The starting design was an 89-residue minibinder that laid two helices across a largely helical face of its target, a TetR-like C-terminal domain-containing protein from Streptomyces.

Target sequence: MELEDTGDLRHDLVDYLVVLADLLSTTTGRAMQRVIQSARENPEVALPVNRIFEQRLASLQQVVDHAVARGELPPVDGYFLAEMLTGPVHLYVSRGLHPFTRAEAERITDVVLAGPRHTAG

Starting design: SKFEELLEAIRRILRFLVRQMYEALREDGDESEIEEFFERLKEFLEELVPELLKQYGLDDEDDYEELVNLSRDFIERLFREFLREWRRR

Here is the predicted structure of the unmutated complex.
């Protein structure tokens, strides 16, 4: 799963969350995420697996840095942004409290981006 | 060799993931879920191999293709073994 950098940060983040929600929508998709998390916590195999997640975070930071250069938002910590964006998706999908659609991905993204944009200045 | 060390590292990771998935699906999984897991595992492999090649300093395109092919063959072997164990339970 890869974050695109089309030059429109909001659009790119919304698309990413829709893909994430789809991956988590099945029993197997959720189990795969648990299995990967187990690998991250097991010293025998953790190092190379954790580096995949480090690369994903670095890629997200690069997309964010490009958006900052475009003036779309002030500098922001990509790790924190990633946690705030993806956490709600896991809750929506795994608990089944609300249907998760593109509209929910848009709402999450808008809430998360409002924070950095509000503090610009 | 570094290639052989890398291949063994990949196999170790794949064995670990397959074992964890067996435990996750043991009580309530079915064969279609097993098939889906192994397809997702192949997708994960496509992320894993390039990252490990960078870590080992092996960026030859021939090494990439050979590792992917050998690793996909190994995943197919793990799939057959998984199904055999699954059907015997």
């Amino acid at each position: 799963m890869e974050l695109e950098d089309t030059g429109d940060l909001r659009h790119d983040l919304v698309d990413y969350l829709v893909v994430l929600a789809d991956l988590l929508s099945t029993t197997t998709g959720r189990a795969m995420q648990r299995v990967i998390q187990s690998a991250r916590e097991n010293p025998e195999v953790a190092l190379p697996v954790n580096r995949i997640f480090e690369q994903r975070l670095a890629s997200l930071q690069q997309v964010v840095d490009h958006a900052v250069a475009r003036g779309e938002l002030p500098p922001v910590d990509g790790y924190f942004l990633a946690e705030m964006l993806t956490g709600p998706v896991h809750l929506y999908v795994s608990r089944g409290l609300h249907p998760f659609t593109r509209a929910e991905a848009e709402r999450i993204t808008d809430v998360v981006l409002a924070g950095p944009r509000h503090t610009a200045g | 060799s570094k290639f052989e060390e890398l291949l063994e590292a990949i196999r170790r990771i794949l064995r670990f993931l397959v074992r964890q998935m067996y435990e996750a699906l043991r009580e309530d999984g079915d064969e279609s879920e097993i098939e889906e897991f192994f397809e997702r595992l192949k997708e994960f492999l496509e992320e894993l191999v390039p990252e490990l090649l960078k870590q080992y300093g092996l960026d030859d395109e021939d090494d990439y293709e050979e590792l992917v092919n050998l690793s996909r063959d190994f995943i197919e072997r793990l799939f057959r073994e998984f199904l055999r164990e699954w059907r015997r339970r």

Binder helix 1 covered a stretch of target from A31 to P48. Helix 2 ran from target T26 and T28, over the hydrophobic M32, I36 and I52, to R51 and R56. All structures and binding outcomes here were computed, and none was measured. Each variant was made from the best design so far, the reference, and its mutations were kept only if it took over that role.

The first variant was F44->S + K54->M. Binder F44 had rested on target M32, I36 and I52, while K54 only grazed target Q55. It was predicted to bind far more weakly than the starting design. No reliable pose emerged. Stripping a large ring from a hydrophobic patch was the likely cause, although the mutations were not tested separately.

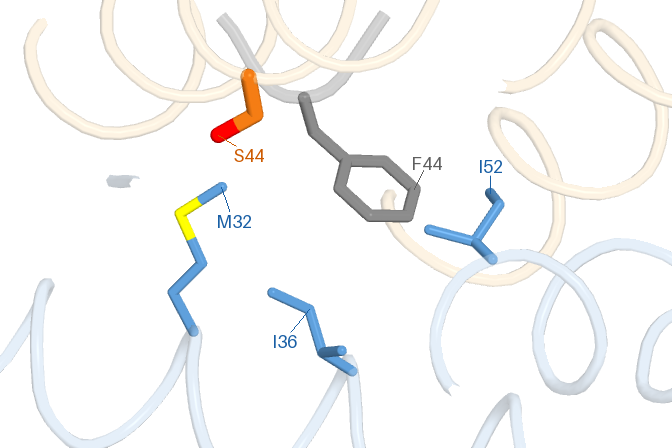
F44->S beside target M32, I36 and I52, with the old side chain gray, the new one orange and target residues blue. These views use one predicted model apiece and draw its polar contacts as dashes; a bond that most other predictions lack is treated as absent in the text.

F16->H + E33->Q changed a ring lying against target S38, A39, N42 and V45, and a glutamate that skimmed target T27 and T28. This came out far behind in the prediction. The binder could not be placed with confidence, perhaps because the smaller, more polar histidine filled the phenylalanine's site poorly.

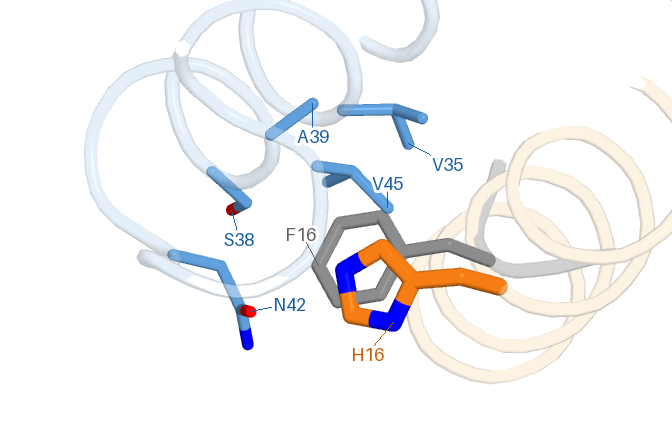
F16->H near target S38, A39, N42 and V45, with the variant laid onto the earlier pose.

In Q20->H + L52->I, the old residues had touched target V35 and P48, respectively. The variant was a poorer predicted binder. H20 added target A31 and R34, and the isoleucine kept target P48, but binder M21 lost target A31 and M32. Disturbed packing next to the histidine may have outweighed its gains.

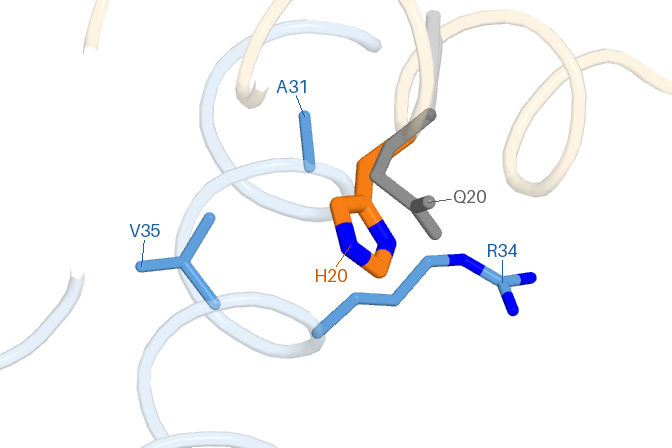
Q20->H beside target A31, R34 and V35, with the old binder laid onto the new pose.

Next came I13->V + Q20->K + A24->F. I13 had met target V45 and P48, Q20 lay on target V35, and A24 scarcely reached target A31. The variant was predicted to bind more tightly and became the reference. V13 added target V49, K20 stayed on target V35, and F24 settled against target A31. A snugger hydrophobic fit along helix 1 seemed plausible, though no single mutation could be credited.

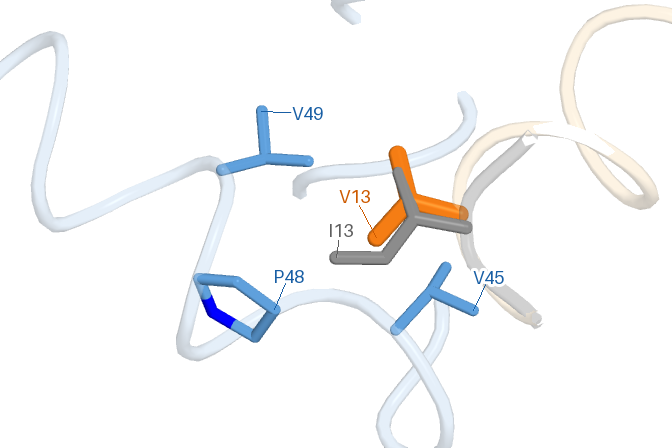
I13->V with target V45, P48 and V49.

F16->K + L17->I + E33->A altered the ring on target S38, A39, N42 and V45, a leucine on target V35 and I36, and the glutamate near target T27 and T28. It came out behind the new reference in the prediction. The pose shifted: A33 engaged target T27 and T28, but K16 only brushed target N42 and I17 kept just target V35. Thinner helix 1 packing probably mattered.

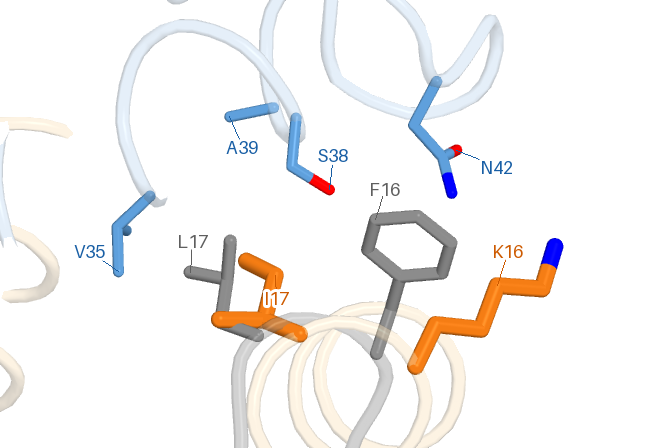
F16->K + L17->I near target V35, S38, A39 and N42, with the old binder laid onto the new pose.

In F24->R + L41->I + L52->F, the outgoing residues had contacted target A31, M32 (faintly) and P48, respectively. Predicted binding was far weaker. With no trustworthy pose the cause stayed open, though a charge beside target A31 or crowding at target P48 could have contributed.

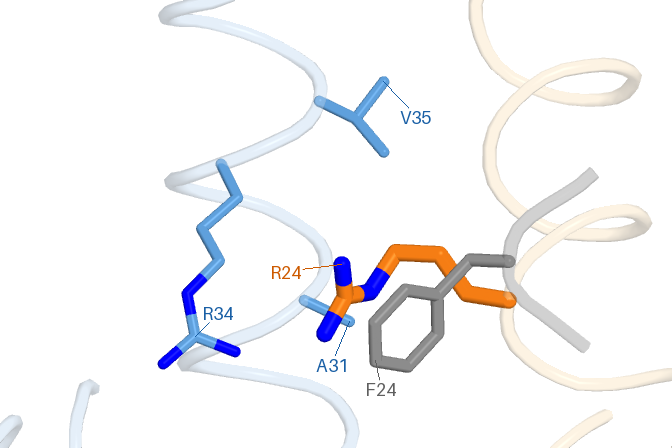
F24->R with target A31, R34 and V35.

K20->R + L48->D replaced a lysine on target V35 and a leucine on target P48 and I52. This was a much poorer predicted binder. It found no convincing placement, and the likelier culprit was the aspartate, since burying a carboxylate against nonpolar side chains costs it its water without offering a partner.

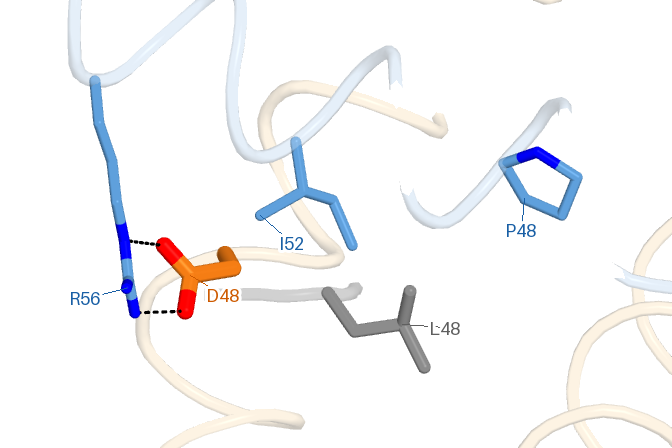
L48->D with target P48, I52 and R56.

V13->M + F16->S + E51->F involved both helices. V13 had touched target V45, P48 and V49, F16 the patch around target A39, and E51 target I52 and Q55. The variant was predicted to bind more weakly. In a shifted pose, F51 lay on target P48, R51 and I52, but M13 retained only target V45 and S16 made no lasting contact. The new ring apparently could not offset the losses on helix 1.

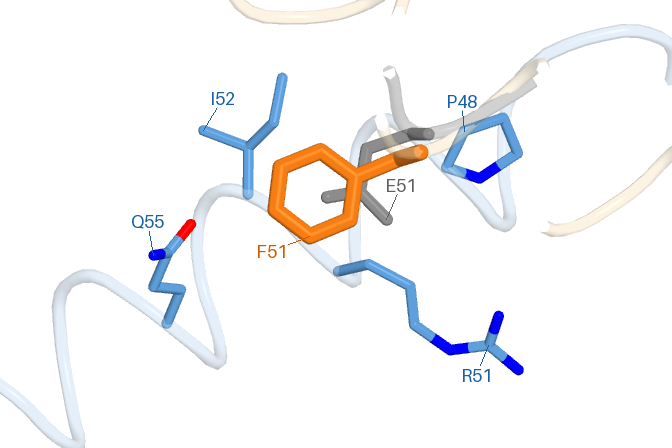
E51->F near target P48, R51, I52 and Q55, with the old binder laid onto the new pose.

F24->T + E47->Y exchanged the ring on target A31 and a glutamate that touched target I52 and formed a salt bridge with target R56. It fell far behind in the prediction. T24 still met target A31, while Y47 kept target I52 and hydrogen-bonded to the backbone of target M1. The missing salt bridge and looser packing at binder V13, L17 and M21 were both plausible causes.

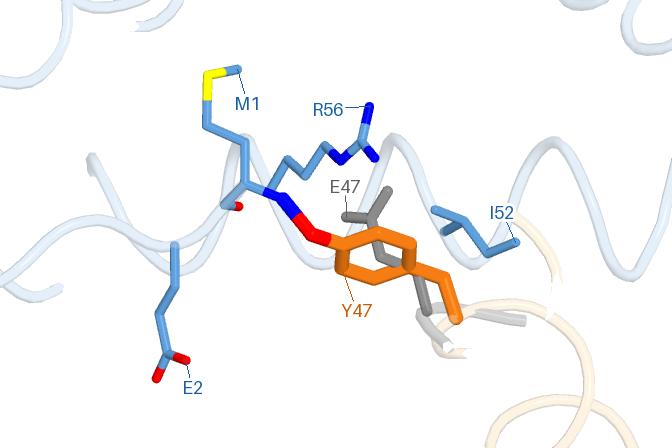
E47->Y with target M1, E2, I52 and R56.

In L17->F + Q55->I, the leucine had lain on target V35 and I36, and the glutamine had hardly reached target L47 and R51. This was a better predicted binder, and both mutations were carried forward. F17 spread across target M32, V35, I36, A39 and V49, while I55 sat against target L47, P48 and R51. Both seemed to cover nonpolar surface that had been underused.

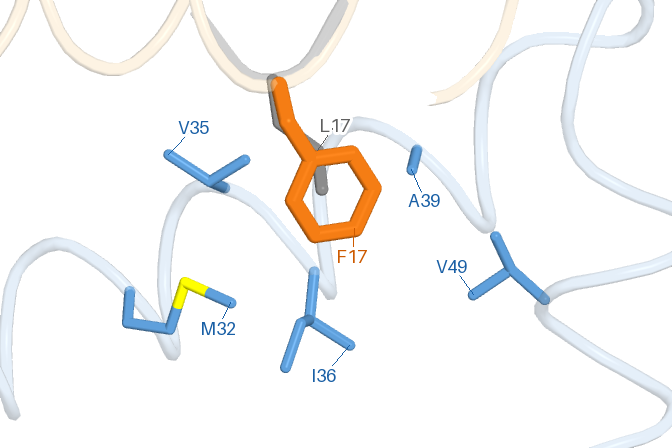
L17->F with target M32, V35, I36, A39 and V49.

K20->Y + E51->R changed a lysine now touching target V35 and S38 and a glutamate against target R51 and I52. The variant was predicted to bind far more weakly. Y20 added target R34 and the new arginine paired with target E2, while binder F17 lost target A39 and binder M21 lost target V35. These contacts did not explain so large a drop, though repulsion from target R51 and R56 may have played a part.

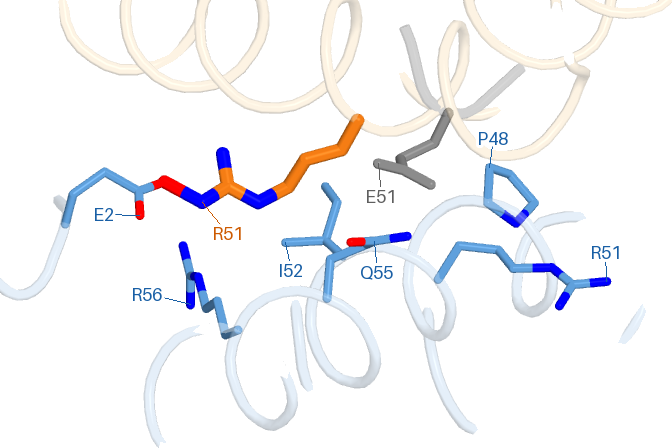
E51->R with target E2, R51, I52, Q55 and R56.

E33->H + E51->L replaced that same glutamate, along with E33, which touched target T27 and made a backbone hydrogen bond with target T28. It came out behind in the prediction. H33 kept target T27 without the hydrogen bond, and L51 met target R51, I52 and Q55, while binder I55 slipped off target L47 and P48. Those losses, or the removal of negative charge, could have been responsible.

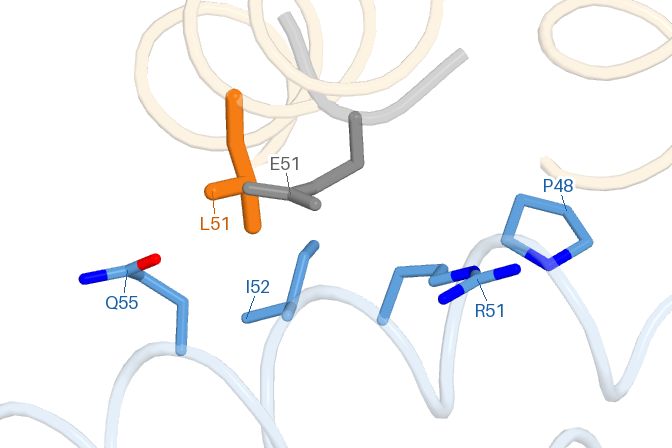
E51->L with target P48, R51, I52 and Q55.

In F24->D + F44->W + E47->R, F24 had covered target R34 and V35, F44 target M32 and I52, and E47 had paired with target R56. The result was a far poorer predicted binder. It adopted a different pose, with D24 at target R51, W44 around target S38 and R47 at target E44. The added bulk and altered charges presumably no longer suited the original arrangement.

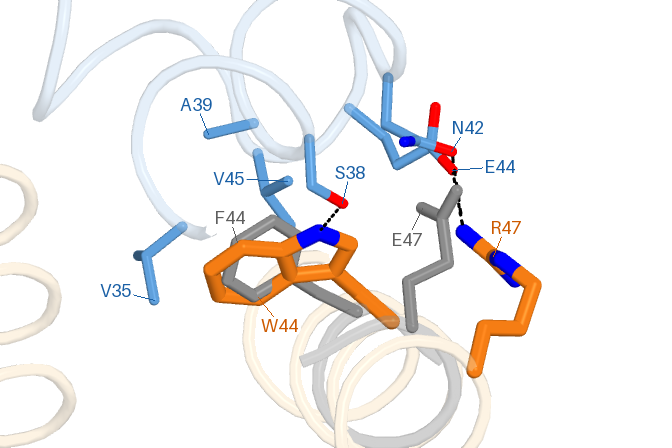
F44->W + E47->R near target S38, N42 and E44, with the old binder laid onto the new pose.

R12->Y + F16->S + E36->S replaced an arginine on target E44 and V45, the ring by target A39 and N42, and a glutamate on target T28. Predicted binding was much weaker, and no dependable pose was found. Every variant lacking F16 had fared worse, which suggested an anchoring role, although it was never mutated alone.

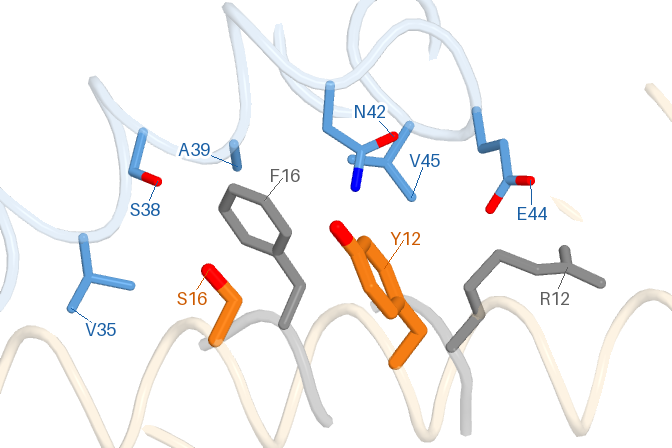
R12->Y + F16->S with target S38, A39, N42, E44 and V45.

E33->D + L52->I shortened the acid at target T27 and T28 and reshaped the side chain on target P48. It came out ahead in the prediction and became the reference. Both residues kept their partners, while binder E36 gained packing against target T26 and binder R40 a hydrogen bond to the backbone of target L23. That end of helix 2 may have seated better. L52->I had earlier appeared in a losing variant, so its own contribution remained unclear.

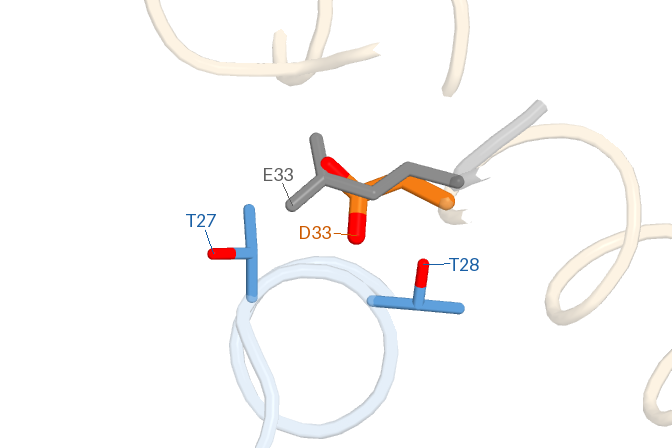
E33->D with target T27 and T28.

In R12->N + D33->S + E36->R, R12 had lain on target E44 and V45, D33 on target T27 and T28, and E36 had touched target T28 and hydrogen-bonded to target T26. The variant was predicted to bind more weakly. N12 only grazed target V45, S33 and R36 held just target T28, and binder R40 lost its bond to target L23. The edges of the interface had probably loosened.

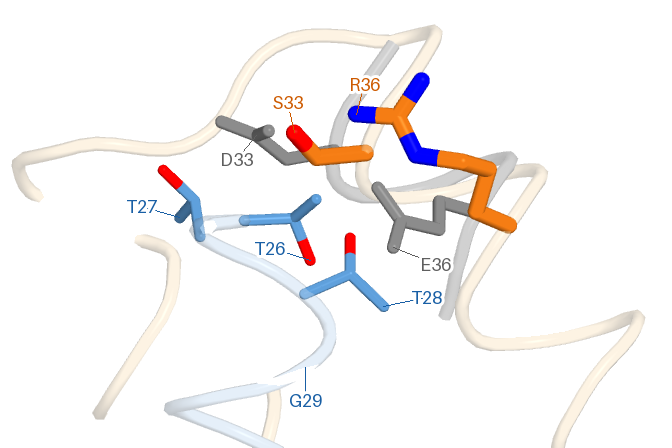
D33->S + E36->R with target T26, T27, T28 and G29.

E47->M + L48->R + E51->L changed a cluster around target I52, where the glutamates formed salt bridges with target R56 and R51 and the leucine also touched target P48. It came out far behind in the prediction. M47 met target M1, R48 bonded to the backbone of target I52, and L51 lay on target Q55. Losing the salt bridges while adding positive charge likely suited this basic patch poorly.

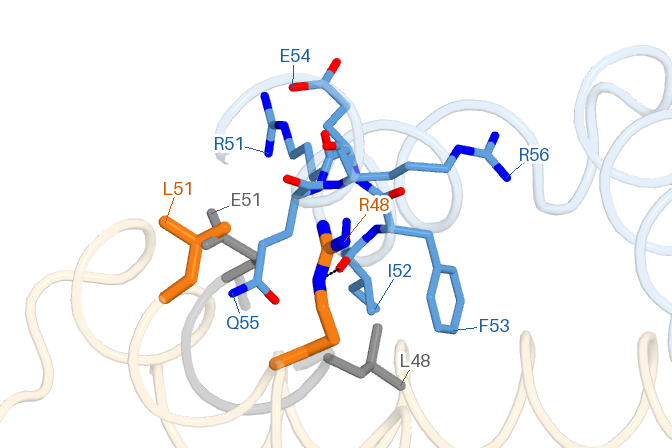
L48->R + E51->L near target R51, I52, Q55 and R56, with the old binder laid onto the new pose.

The best design overall carried I13->V + L17->F + Q20->K + A24->F + E33->D + L52->I + Q55->I. It was predicted to bind far more tightly than the start, with a confidently modelled interface.

Final design: SKFEELLEAIRRVLRFFVRKMYEFLREDGDESDIEEFFERLKEFLEELVPEILKIYGLDDEDDYEELVNLSRDFIERLFREFLREWRRR

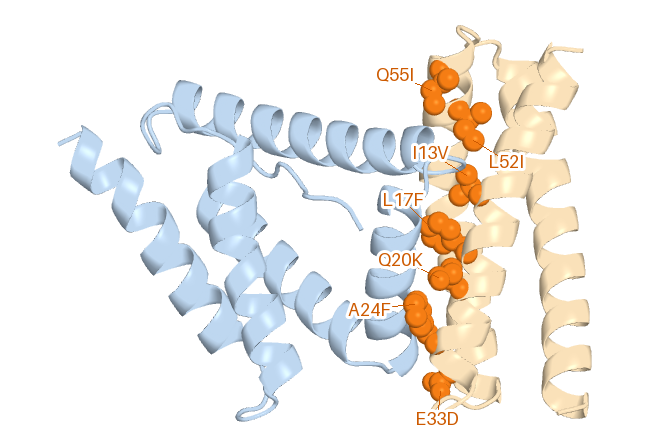
The final complex, with the target pale blue, the binder pale orange and side chains that differ from the start as orange spheres.

The predictions favored a hydrophobic center flanked by acids, although mutations always came in groups and each position's preference was therefore inferred. On binder helix 1, that meant aromatic rings at 16, 17 and 24 and a methionine at 21, covering the target surface around V35 and A39, with a compact valine at 13 against target V45. On helix 2, it meant phenylalanines at 37 and 44 by target M32 and I52, and aliphatic side chains at 48, 52 and 55 around target P48. At the edges, the predictions favored binder E47 and E51 opposite target R56 and R51, binder D33 and E36 beside target T26 to T28, and binder R12 and R40 reaching target E44 and L23. They disfavored variants with small or polar replacements for binder F16, F24 or F44, a charge of either sign at 48, or the loss of an acid at 47 or 51.